# A nanobody against the helical face of BQ5605_C020g09070

The target, BQ5605_C020g09070 protein: MLDETDLQQLLSGIEPLLDDVIYTFGTIPLDSPIPPGCIGTFDEREGRTLILPLEIAKTPPALTDVKWAGEWAEITLQIHSSLEAVGFIAAIATTLGIEGISANVMSGFYHDHVFVQWGRRDDAITVIRGFAKKE

The starting nanobody: EVQLVESGGGLVQAGGSLRLFCAASGFIESDSPAAWLRQAPGKRREWVALILPGDEKFYADSVKDRFTISRDNAKNTVSLQMNSLKPEDTAIYFCARVDSDGETLWGQGTQVTVSS

Folding the sequences together gives this model.
């Protein structure tokens, strides 16, 4: 429910959006079906990378033998990925790294997304909110 | 082993200015990413300004239009010009740079105190 307490806060609502789902990364054979709920895949020579809600990844039996890598929060950048300068996502990734926050960047068709360690998600949001758009 | 050393901190009255410098004691690419961060008492460390290769610059909203990050590639230094200082800018300011291996190097910090 949107709570309107300040027009300035509403107008600054072009902010990073933090998903409340815990995601994980894993790999499956290239000939395996993509699990329901998978939000992203990337085929590599060694297998198909999956980005999947952790709850689904833990659901037996088809997925329990997969080696899942970490617990990640998805942060969506509001600015359309095709409209942003290359330097903006690099600045975010660099600053997160300086702050000791591991990050994986995914450039979608509409938006850039950043996956950070789940336990650091609030810190990451604070870092990203701190950016001022370069004019 | 490369060390970063900050200087230029001190006590200044609100509305005043300070310029911080960050010098490297060894080799680091003069074009490496560099940042200034600050930590006020009882608060987490927060980034303030970032400069990327090619001199693209980014600032935290709290300091935008008041602070300017720059570098001098000949001297291999990074600086932070701080104007219109406020008491809430009081903090230890740290310089950070990222080397070619992706490792972050830190200075020990310099105190900035802004009196009201």
């Amino acid at each position: 429910m949107l709570d309107e307490t300040d027009l300035q806060q509403l107008l600054s609502g072009i902010e990073p959006l933090l998903d409340d789902v815990i995601y994980t990364f894993g790999t499956i054979p290239l000939d395996s079906p993509i699990p329901p709920g998978c939000i992203g895949t990337f085929d590599e020579r060694e297998g198909r990378t999956l980005i999947l809600p952790l709850e689904i990844a833990k659901t037996p039996p088809a997925l329990t033998d997969v080696k899942w890598a970490g617990e990640w929060a998805e942060i969506t950048l509001q600015i359309h990925s095709s409209l942003e300068a290359v330097g903006f996502i690099a600045a975010i990734a660099t600053t997160l790294g300086i702050e000791g926050i591991s990050a994986n960047v995914m450039s979608g068709f509409y938006h850039d997304h950043v996956f950070v360690q789940w336990g650091r998600r609030d810190d990451a949001i604070t870092v990203i909110r701190g950016f001022a758009k370069k004019e | 082993e490369v060390q970063l050393v900050e200087s230029g901190g001190g006590l200044v009255q609100a509305g005043g200015s300070l310029r911080l410098f960050c010098a490297a004691s060894g080799f680091i690419e003069s074009d490496s990413p560099a940042a200034w961060l600050r930590q006020a008492p009882g608060k987490r460390r927060e980034w303030v300004a970032l400069i990327l290769p090619g001199d693209e610059k980014f600032y935290a909203d709290s300091v935008k239009d008041r602070f300017t990050i720059s570098r001098d590639n000949a001297k291999n230094t990074v600086s932070l010009q701080m104007n219109s200082l406020k008491p809430e800018d009081t903090a230890i300011y740290f310089c950070a740079r990222v080397d070619s291996d992706g490792e972050t190097l830190w200075g020990q910090g310099t105190q900035v105190t802004v009196s009201s």

The site is built from two helical stretches of the target, one carrying Phe88, Ala90, Ala91, Thr94, Thr95 and Ile98, the other Val127, Gly130 and Phe131. The binder covers this largely nonpolar surface with its second complementarity-determining region (CDR2) and framework Trp47, while CDR3 meets target Ile98.

Numbering is sequential along each chain and follows no antibody scheme. All structures and binding outcomes here are computed predictions rather than measurements. Each mutant is made from, and compared with, the working design, meaning the best so far.

## CDR2 and the rim at target Ile98

We begin with Leu50Ser/Lys57Ile/Tyr59Met/Thr104Phe. Leu50 rests on target Ala91, Tyr59 shares a backbone hydrogen bond with target Ala132, Thr104 touches target Ile98, and Lys57 has no steady partner. Where these changes are made, predicted affinity falls steeply. The binder has no reliable placement, so there are no new contacts to read. Lost nonpolar packing at 50 and crowding at 104 are both plausible causes.

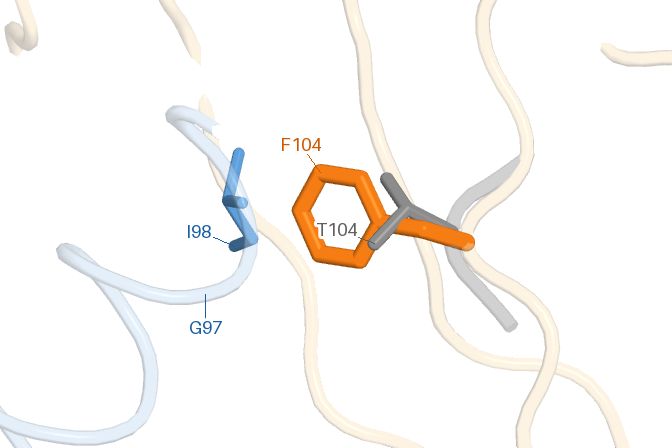
Thr104Phe on the earlier pose near target Gly97 and Ile98, with the old side chain gray, the new one orange and target residues blue. Throughout, dashed lines are the polar contacts of just the one model drawn; only those that persist from model to model count as bonds in the text.

Next comes Glu56Thr/Phe58Thr/Tyr59Trp/Thr104Met. Besides revisiting 59 and 104, it replaces Glu56, which lies against target Lys134, and Phe58, which covers target Phe88, Ala91 and Phe131. Basically, the set pushes predicted binding far downward, and the pose becomes uncertain. Threonine probably cannot cover what the ring at 58 does, though any of the four changes could contribute.

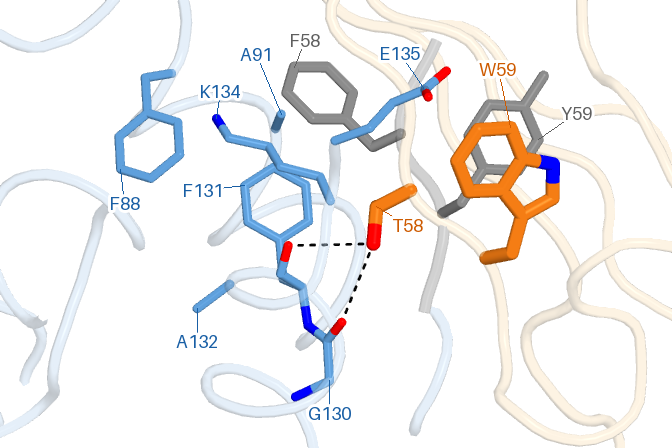
Phe58Thr/Tyr59Trp beside target Phe88, Ala91, Phe131 and Ala132.

Ile28Leu/Leu50Val alters a CDR1 residue with no steady target contact and shortens the leucine on target Ala91. The pair greatly weakens modelled binding, leaving no trustworthy arrangement. The contacts do not explain so large a loss, and we cannot assign it to either change.

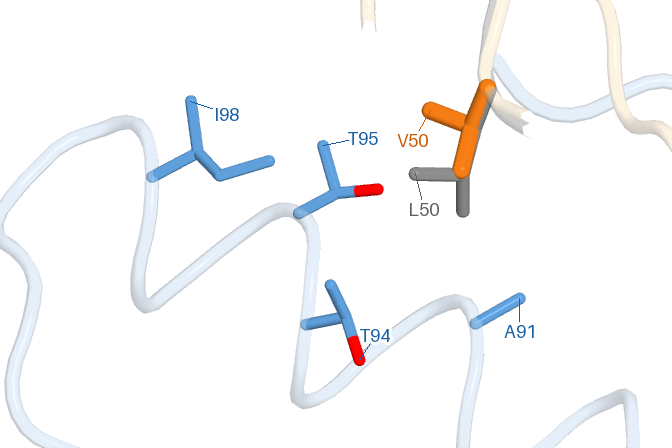
Leu50Val on the earlier pose, with target Ala91, Thr94, Thr95 and Ile98.

Lys57Arg/Val98Tyr keeps the charge at unengaged position 57 and replaces the binder valine that leans on target Ile98. If we introduce the pair, we see much looser predicted binding and no settled pose. A tyrosine ring may be too large where binder Leu37, Thr104 and Trp106 already gather around the same isoleucine.

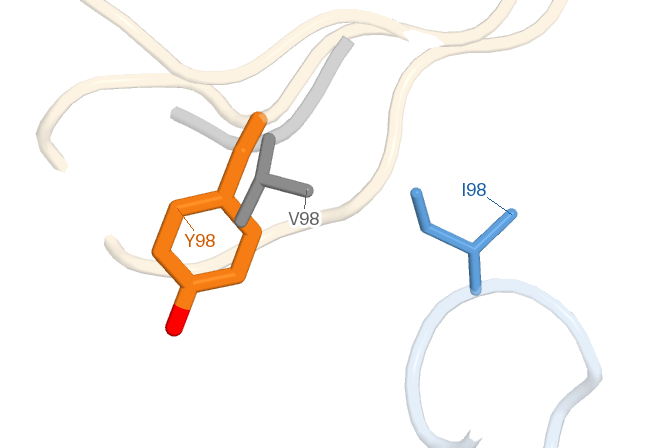
Val98Tyr on the earlier pose, beside target Ile98.

## CDR2 over the target's alanines

In Leu52Arg/Lys57Ser/Phe58Tyr/Tyr59Trp, the newly varied residue is Leu52, which spans target Ala90, Ala91 and Thr94, next to the patch under binder Phe58. The sequence containing these changes is predicted to bind far more loosely, with no clear orientation. Arginine may pay for bringing a charge onto alanines, although its effect is not isolated.

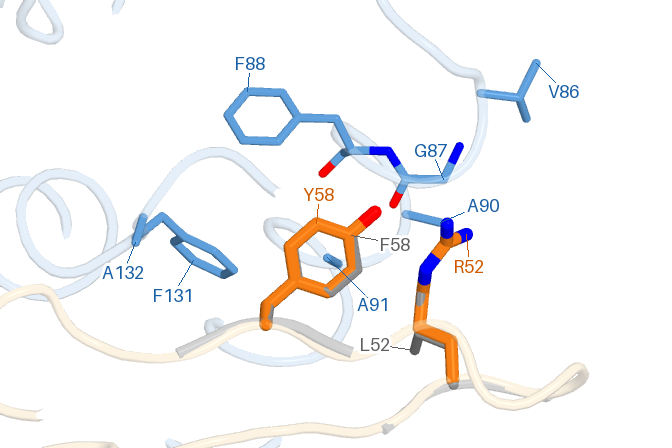
Phe58Tyr/Leu52Arg on the earlier pose, with target Phe88, Ala90, Ala91 and Phe131.

Leu50Phe/Leu52Glu/Lys57Pro/Tyr59Glu replaces both leucines over target Ala91, the free lysine and the tyrosine bonded to target Ala132. With these changes, computed affinity drops sharply and the contacts become unreadable. Glutamate is costly to strip of water, and proline restricts the backbone and removes a hydrogen-bond donor, so several things could be upsetting CDR2.

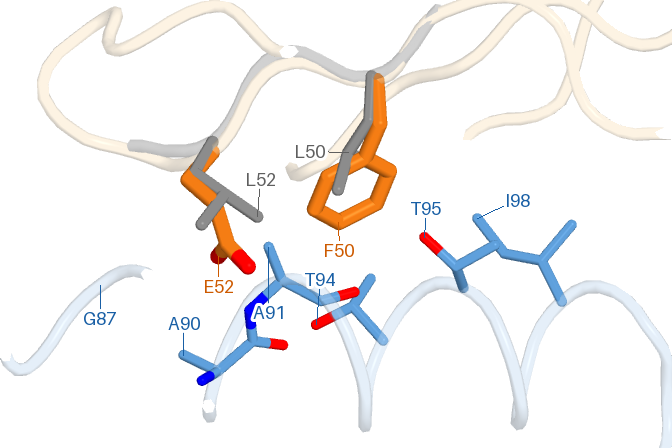
Leu50Phe/Leu52Glu on the earlier pose, facing target Ala90, Ala91 and Thr94.

Leu50Met/Leu52Ile/Tyr59Asn/Ala96Leu varies the same leucines and tyrosine, and enlarges binder Ala96, which only grazes target Ile98. Basically, this drives expected binding a long way down, without a dependable pose. Positions 50, 52 and 96 all stay nonpolar, so shape may be at issue, but the four effects cannot be separated.

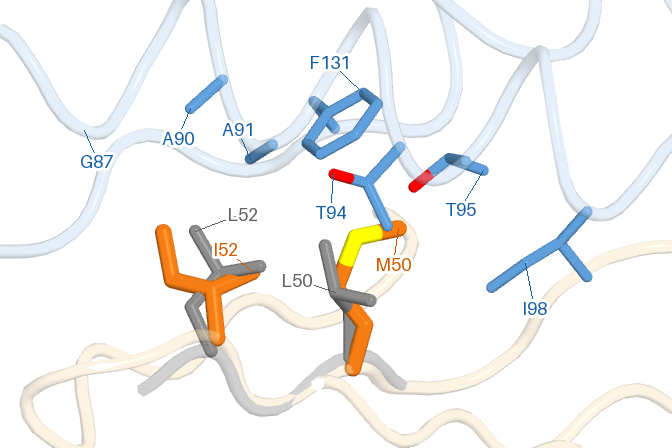
Leu52Ile/Leu50Met on the earlier pose, with target Ala90, Ala91, Thr94 and Phe131.

## The far end of CDR2 and the CDR3 edge

Still on the starting sequence, Glu56Leu/Phe58Trp removes the acid beside target Lys134 and enlarges the ring on target Phe88, Ala91 and Phe131. The pair improves predicted binding and becomes the working design.

The binder shifts, bringing Leu56 onto target Leu7 and Trp58 onto target Gln8, Leu11 and Phe131. Binder Trp47 gains packing on target Ile98 and Glu99 and a hydrogen bond to the latter, but loses its bond to target Val127. Binder Leu37 and Arg44 let go of target Ile98 and Thr126, respectively. More buried nonpolar surface is a reasonable explanation, with the credit belonging to the pair.

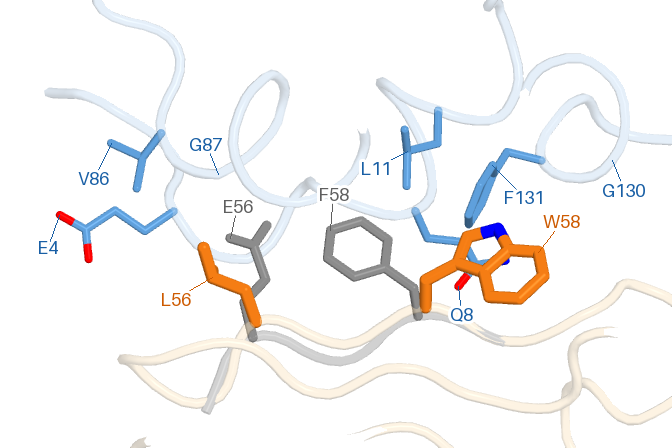
Phe58Trp/Glu56Leu near target Gln8, Leu11 and Phe131, with the old binder laid onto the new pose.

Thr104Trp, on its own, puts an indole in place of the small CDR3 side chain against target Ile98. If we introduce it, modelled binding is far looser and the placement is lost. Here the responsible change is certain, and crowding is the likely reason. That would also fit the mutants carrying phenylalanine or methionine at 104.

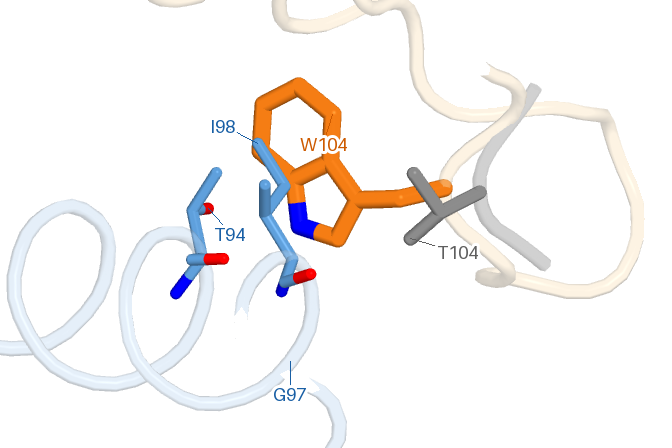
Thr104Trp on the earlier pose, near target Thr94, Gly97 and Ile98.

Tyr59Asn now comes alone, at a residue whose backbone hydrogen-bonds to target Gln8 in the working design. The sequence containing it is predicted to bind more tightly, and we carry it forward.

The pose moves again, and the backbone of Asn59 bonds to target Lys133. Binder Leu37 returns to target Ile98, and Trp47 trades its recently gained contacts for renewed packing and hydrogen bonding at target Val127. Since position 59 bonds through its backbone, the side chain probably acts indirectly, on how the binder sits. The same change appeared in an earlier losing combination, so a group's result is no verdict on each member.

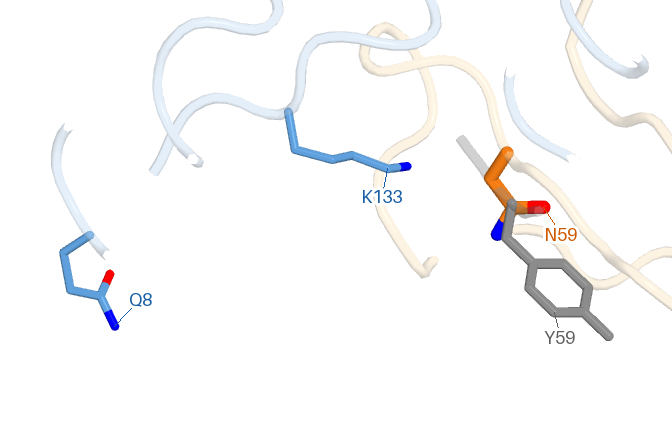
Tyr59Asn with target Gln8 and Lys133.

## Around target Thr94

Pro33Thr/Leu56Glu/Asn59Gln/Ala96Glu lengthens the asparagine bonded to target Lys133 and alters three glancing contacts: Pro33 with target Thr94, Leu56 now with target Val86 and Gly87, and Ala96 with target Ile98. Where these changes are made, expected affinity plunges and no definite pose emerges. Two new carboxylates near nonpolar side chains may be to blame, as may the loss of proline's rigidity.

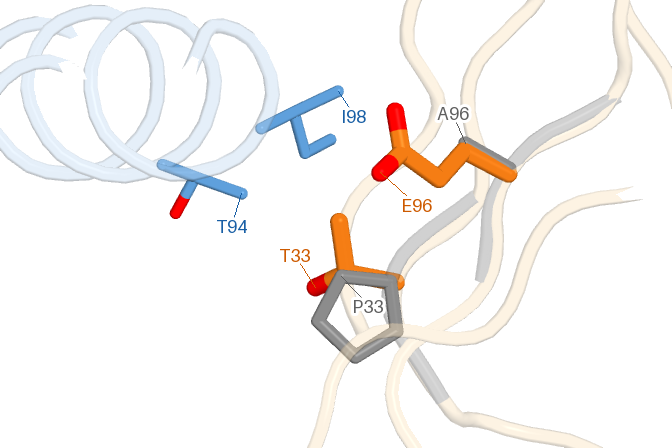
Ala96Glu/Pro33Thr on the earlier pose, beside target Thr94 and Ile98.

In Ser30Val/Leu50Val/Leu52Met/Asp99Thr, binder Ser30 and Asp99 have no steady partners, Leu50 touches target Ala91 and Phe131, and Leu52 covers target Ala90, Ala91 and Thr94. Basically, the set pushes predicted binding upward, and all four changes enter the working design.

Met52 keeps the leucine's partners, Val50 keeps only target Phe131, and binder Pro33 settles against target Thr94. Val30 and Thr99 remain unengaged. Flexible methionine beside a shorter valine may fit the helix more closely, but no change is isolated. Leu50Val, part of a losing pair with Ile28Leu, is evidently acceptable in this company.

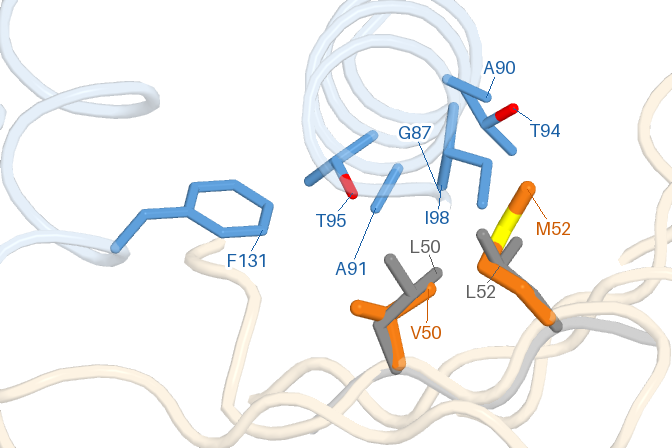
Leu52Met/Leu50Val against target Ala90, Ala91, Thr94 and Phe131.

## CDR2 from target Val86 into the helix

Met52Glu/Leu56Val replaces the methionine over target Ala90, Ala91 and Thr94 and trims the leucine now resting on target Val86. The pair severely weakens computed binding, and the geometry becomes unreliable. Like the earlier arginine and glutamate at 52, this acid probably finds nothing to offset its burial, and valine may also fall short at 56.

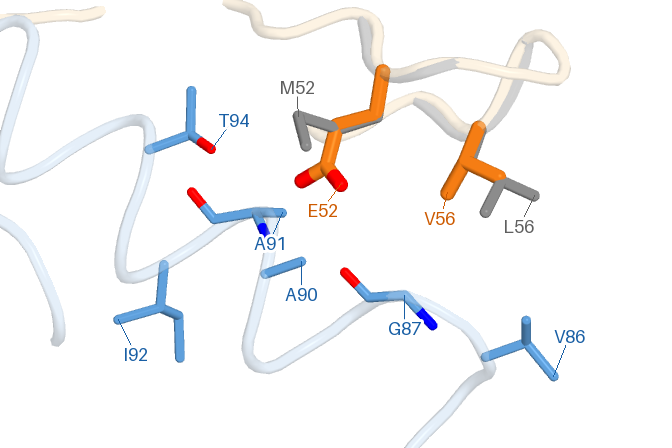
Met52Glu/Leu56Val on the earlier pose, with target Val86, Ala90, Ala91 and Thr94.

Met52Trp/Asn59Gly sets a large ring on that same alanine patch and removes the side chain of Asn59, which by now only brushes target Gly130. If we introduce both, we see much looser predicted binding with no convincing placement. Tryptophan may be too bulky against the helix, glycine may slacken CDR2, or both.

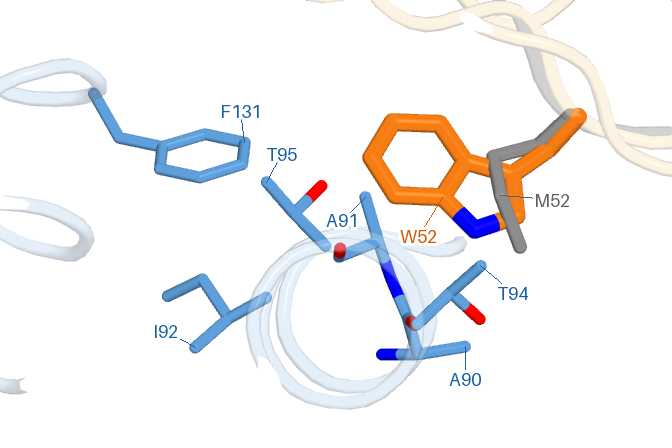
Met52Trp on the earlier pose, facing target Ala90, Ala91, Thr94 and Thr95.

Trp58Gly removes the indole that now lies across target Gly87, Phe88, Ala91 and Phe131. The sequence containing it is expected to bind far more loosely, and its pose is undefined. This single change suggests that the ring is an anchor, in keeping with the earlier mutant carrying threonine here, though added backbone freedom could contribute.

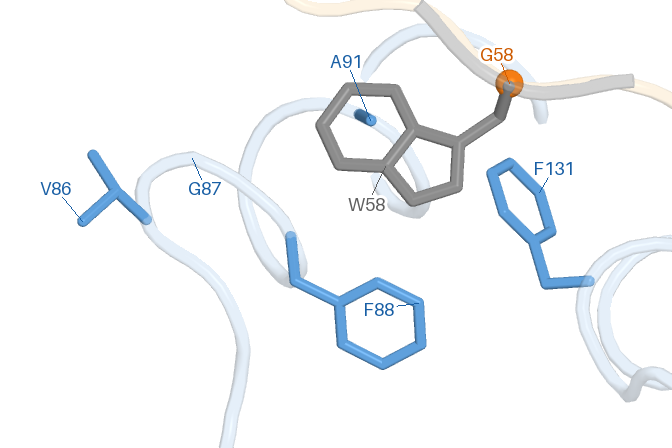
Trp58Gly on the earlier pose, with target Gly87, Phe88, Ala91 and Phe131.

Leu56Phe/Val98Ala enlarges the side chain on target Val86 and shrinks one on target Ile98. Where this pair is made, modelled affinity falls heavily, leaving no contacts we can trust. Phenylalanine may fit poorly against the target's loop. Alternatively, since mutants with tyrosine and alanine at binder position 98 both lose, that spot may need something close to valine in size.

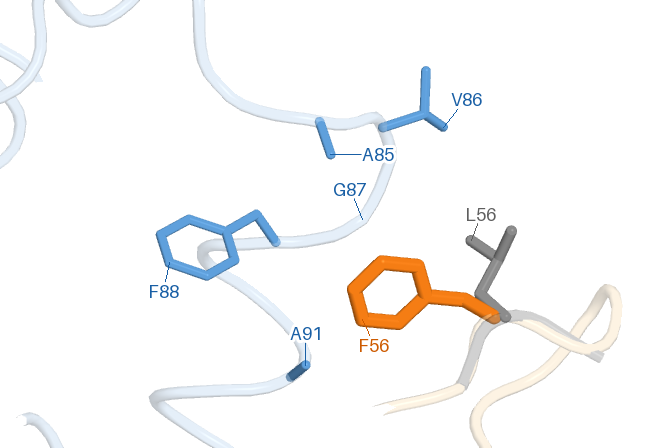
Leu56Phe on the earlier pose, near target Val86, Gly87 and Phe88.

## The whole interface

The best design overall carries Ser30Val/Leu50Val/Leu52Met/Glu56Leu/Phe58Trp/Tyr59Asn/Asp99Thr. It is predicted to bind far better than the start, with moderate confidence in the modelled interface.

Its sequence: EVQLVESGGGLVQAGGSLRLFCAASGFIEVDSPAAWLRQAPGKRREWVAVIMPGDLKWNADSVKDRFTISRDNAKNTVSLQMNSLKPEDTAIYFCARVTSDGETLWGQGTQVTVSS

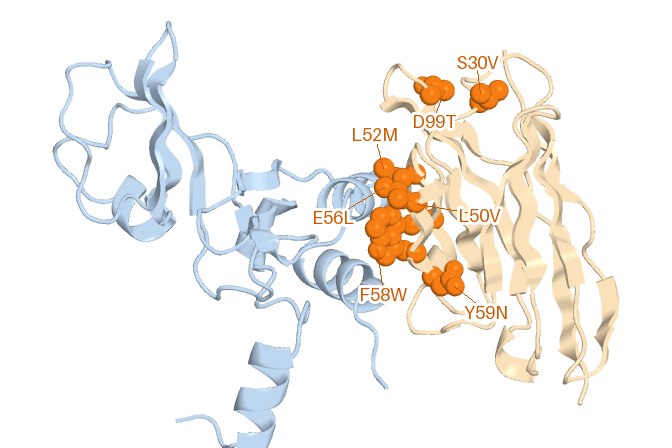
The whole final complex, with the target pale blue, the binder pale orange and side chains that differ from the start as orange spheres.

Against this target, the predictions favor a nonpolar CDR2 with closely matched sizes. That means a large aromatic at 58, here tryptophan, over target Phe88, Ala91 and Phe131, and methionine or leucine at 52 over target Ala90, Ala91 and Thr94. Around them, Leu56 meets target Val86, Val50 meets target Phe131, and Pro33 meets target Thr94. Asparagine is preferred to tyrosine at 59, despite making little direct contact in the end.

The framework carries much of the rest, although no mutant tests it. Binder Trp47 lies on target Thr95, Val127, Gly130 and Phe131. Arg44 forms a salt bridge with target Glu99, while Asp61 and Lys64 hydrogen-bond to the target backbone at Gly130 and Lys134. Leu37 and Trp106 join binder Val98 and Thr104 around target Ile98, where the predictions favor keeping those two small, branched CDR3 side chains.

The clearest things to avoid, each shown by a single change, are stripping the side chain from 58 and placing tryptophan at 104. With less certainty, because the changes come in groups, the predictions also disfavor a charge or a bulky ring at 52, a larger residue at 96, and a marked change of size at binder position 98.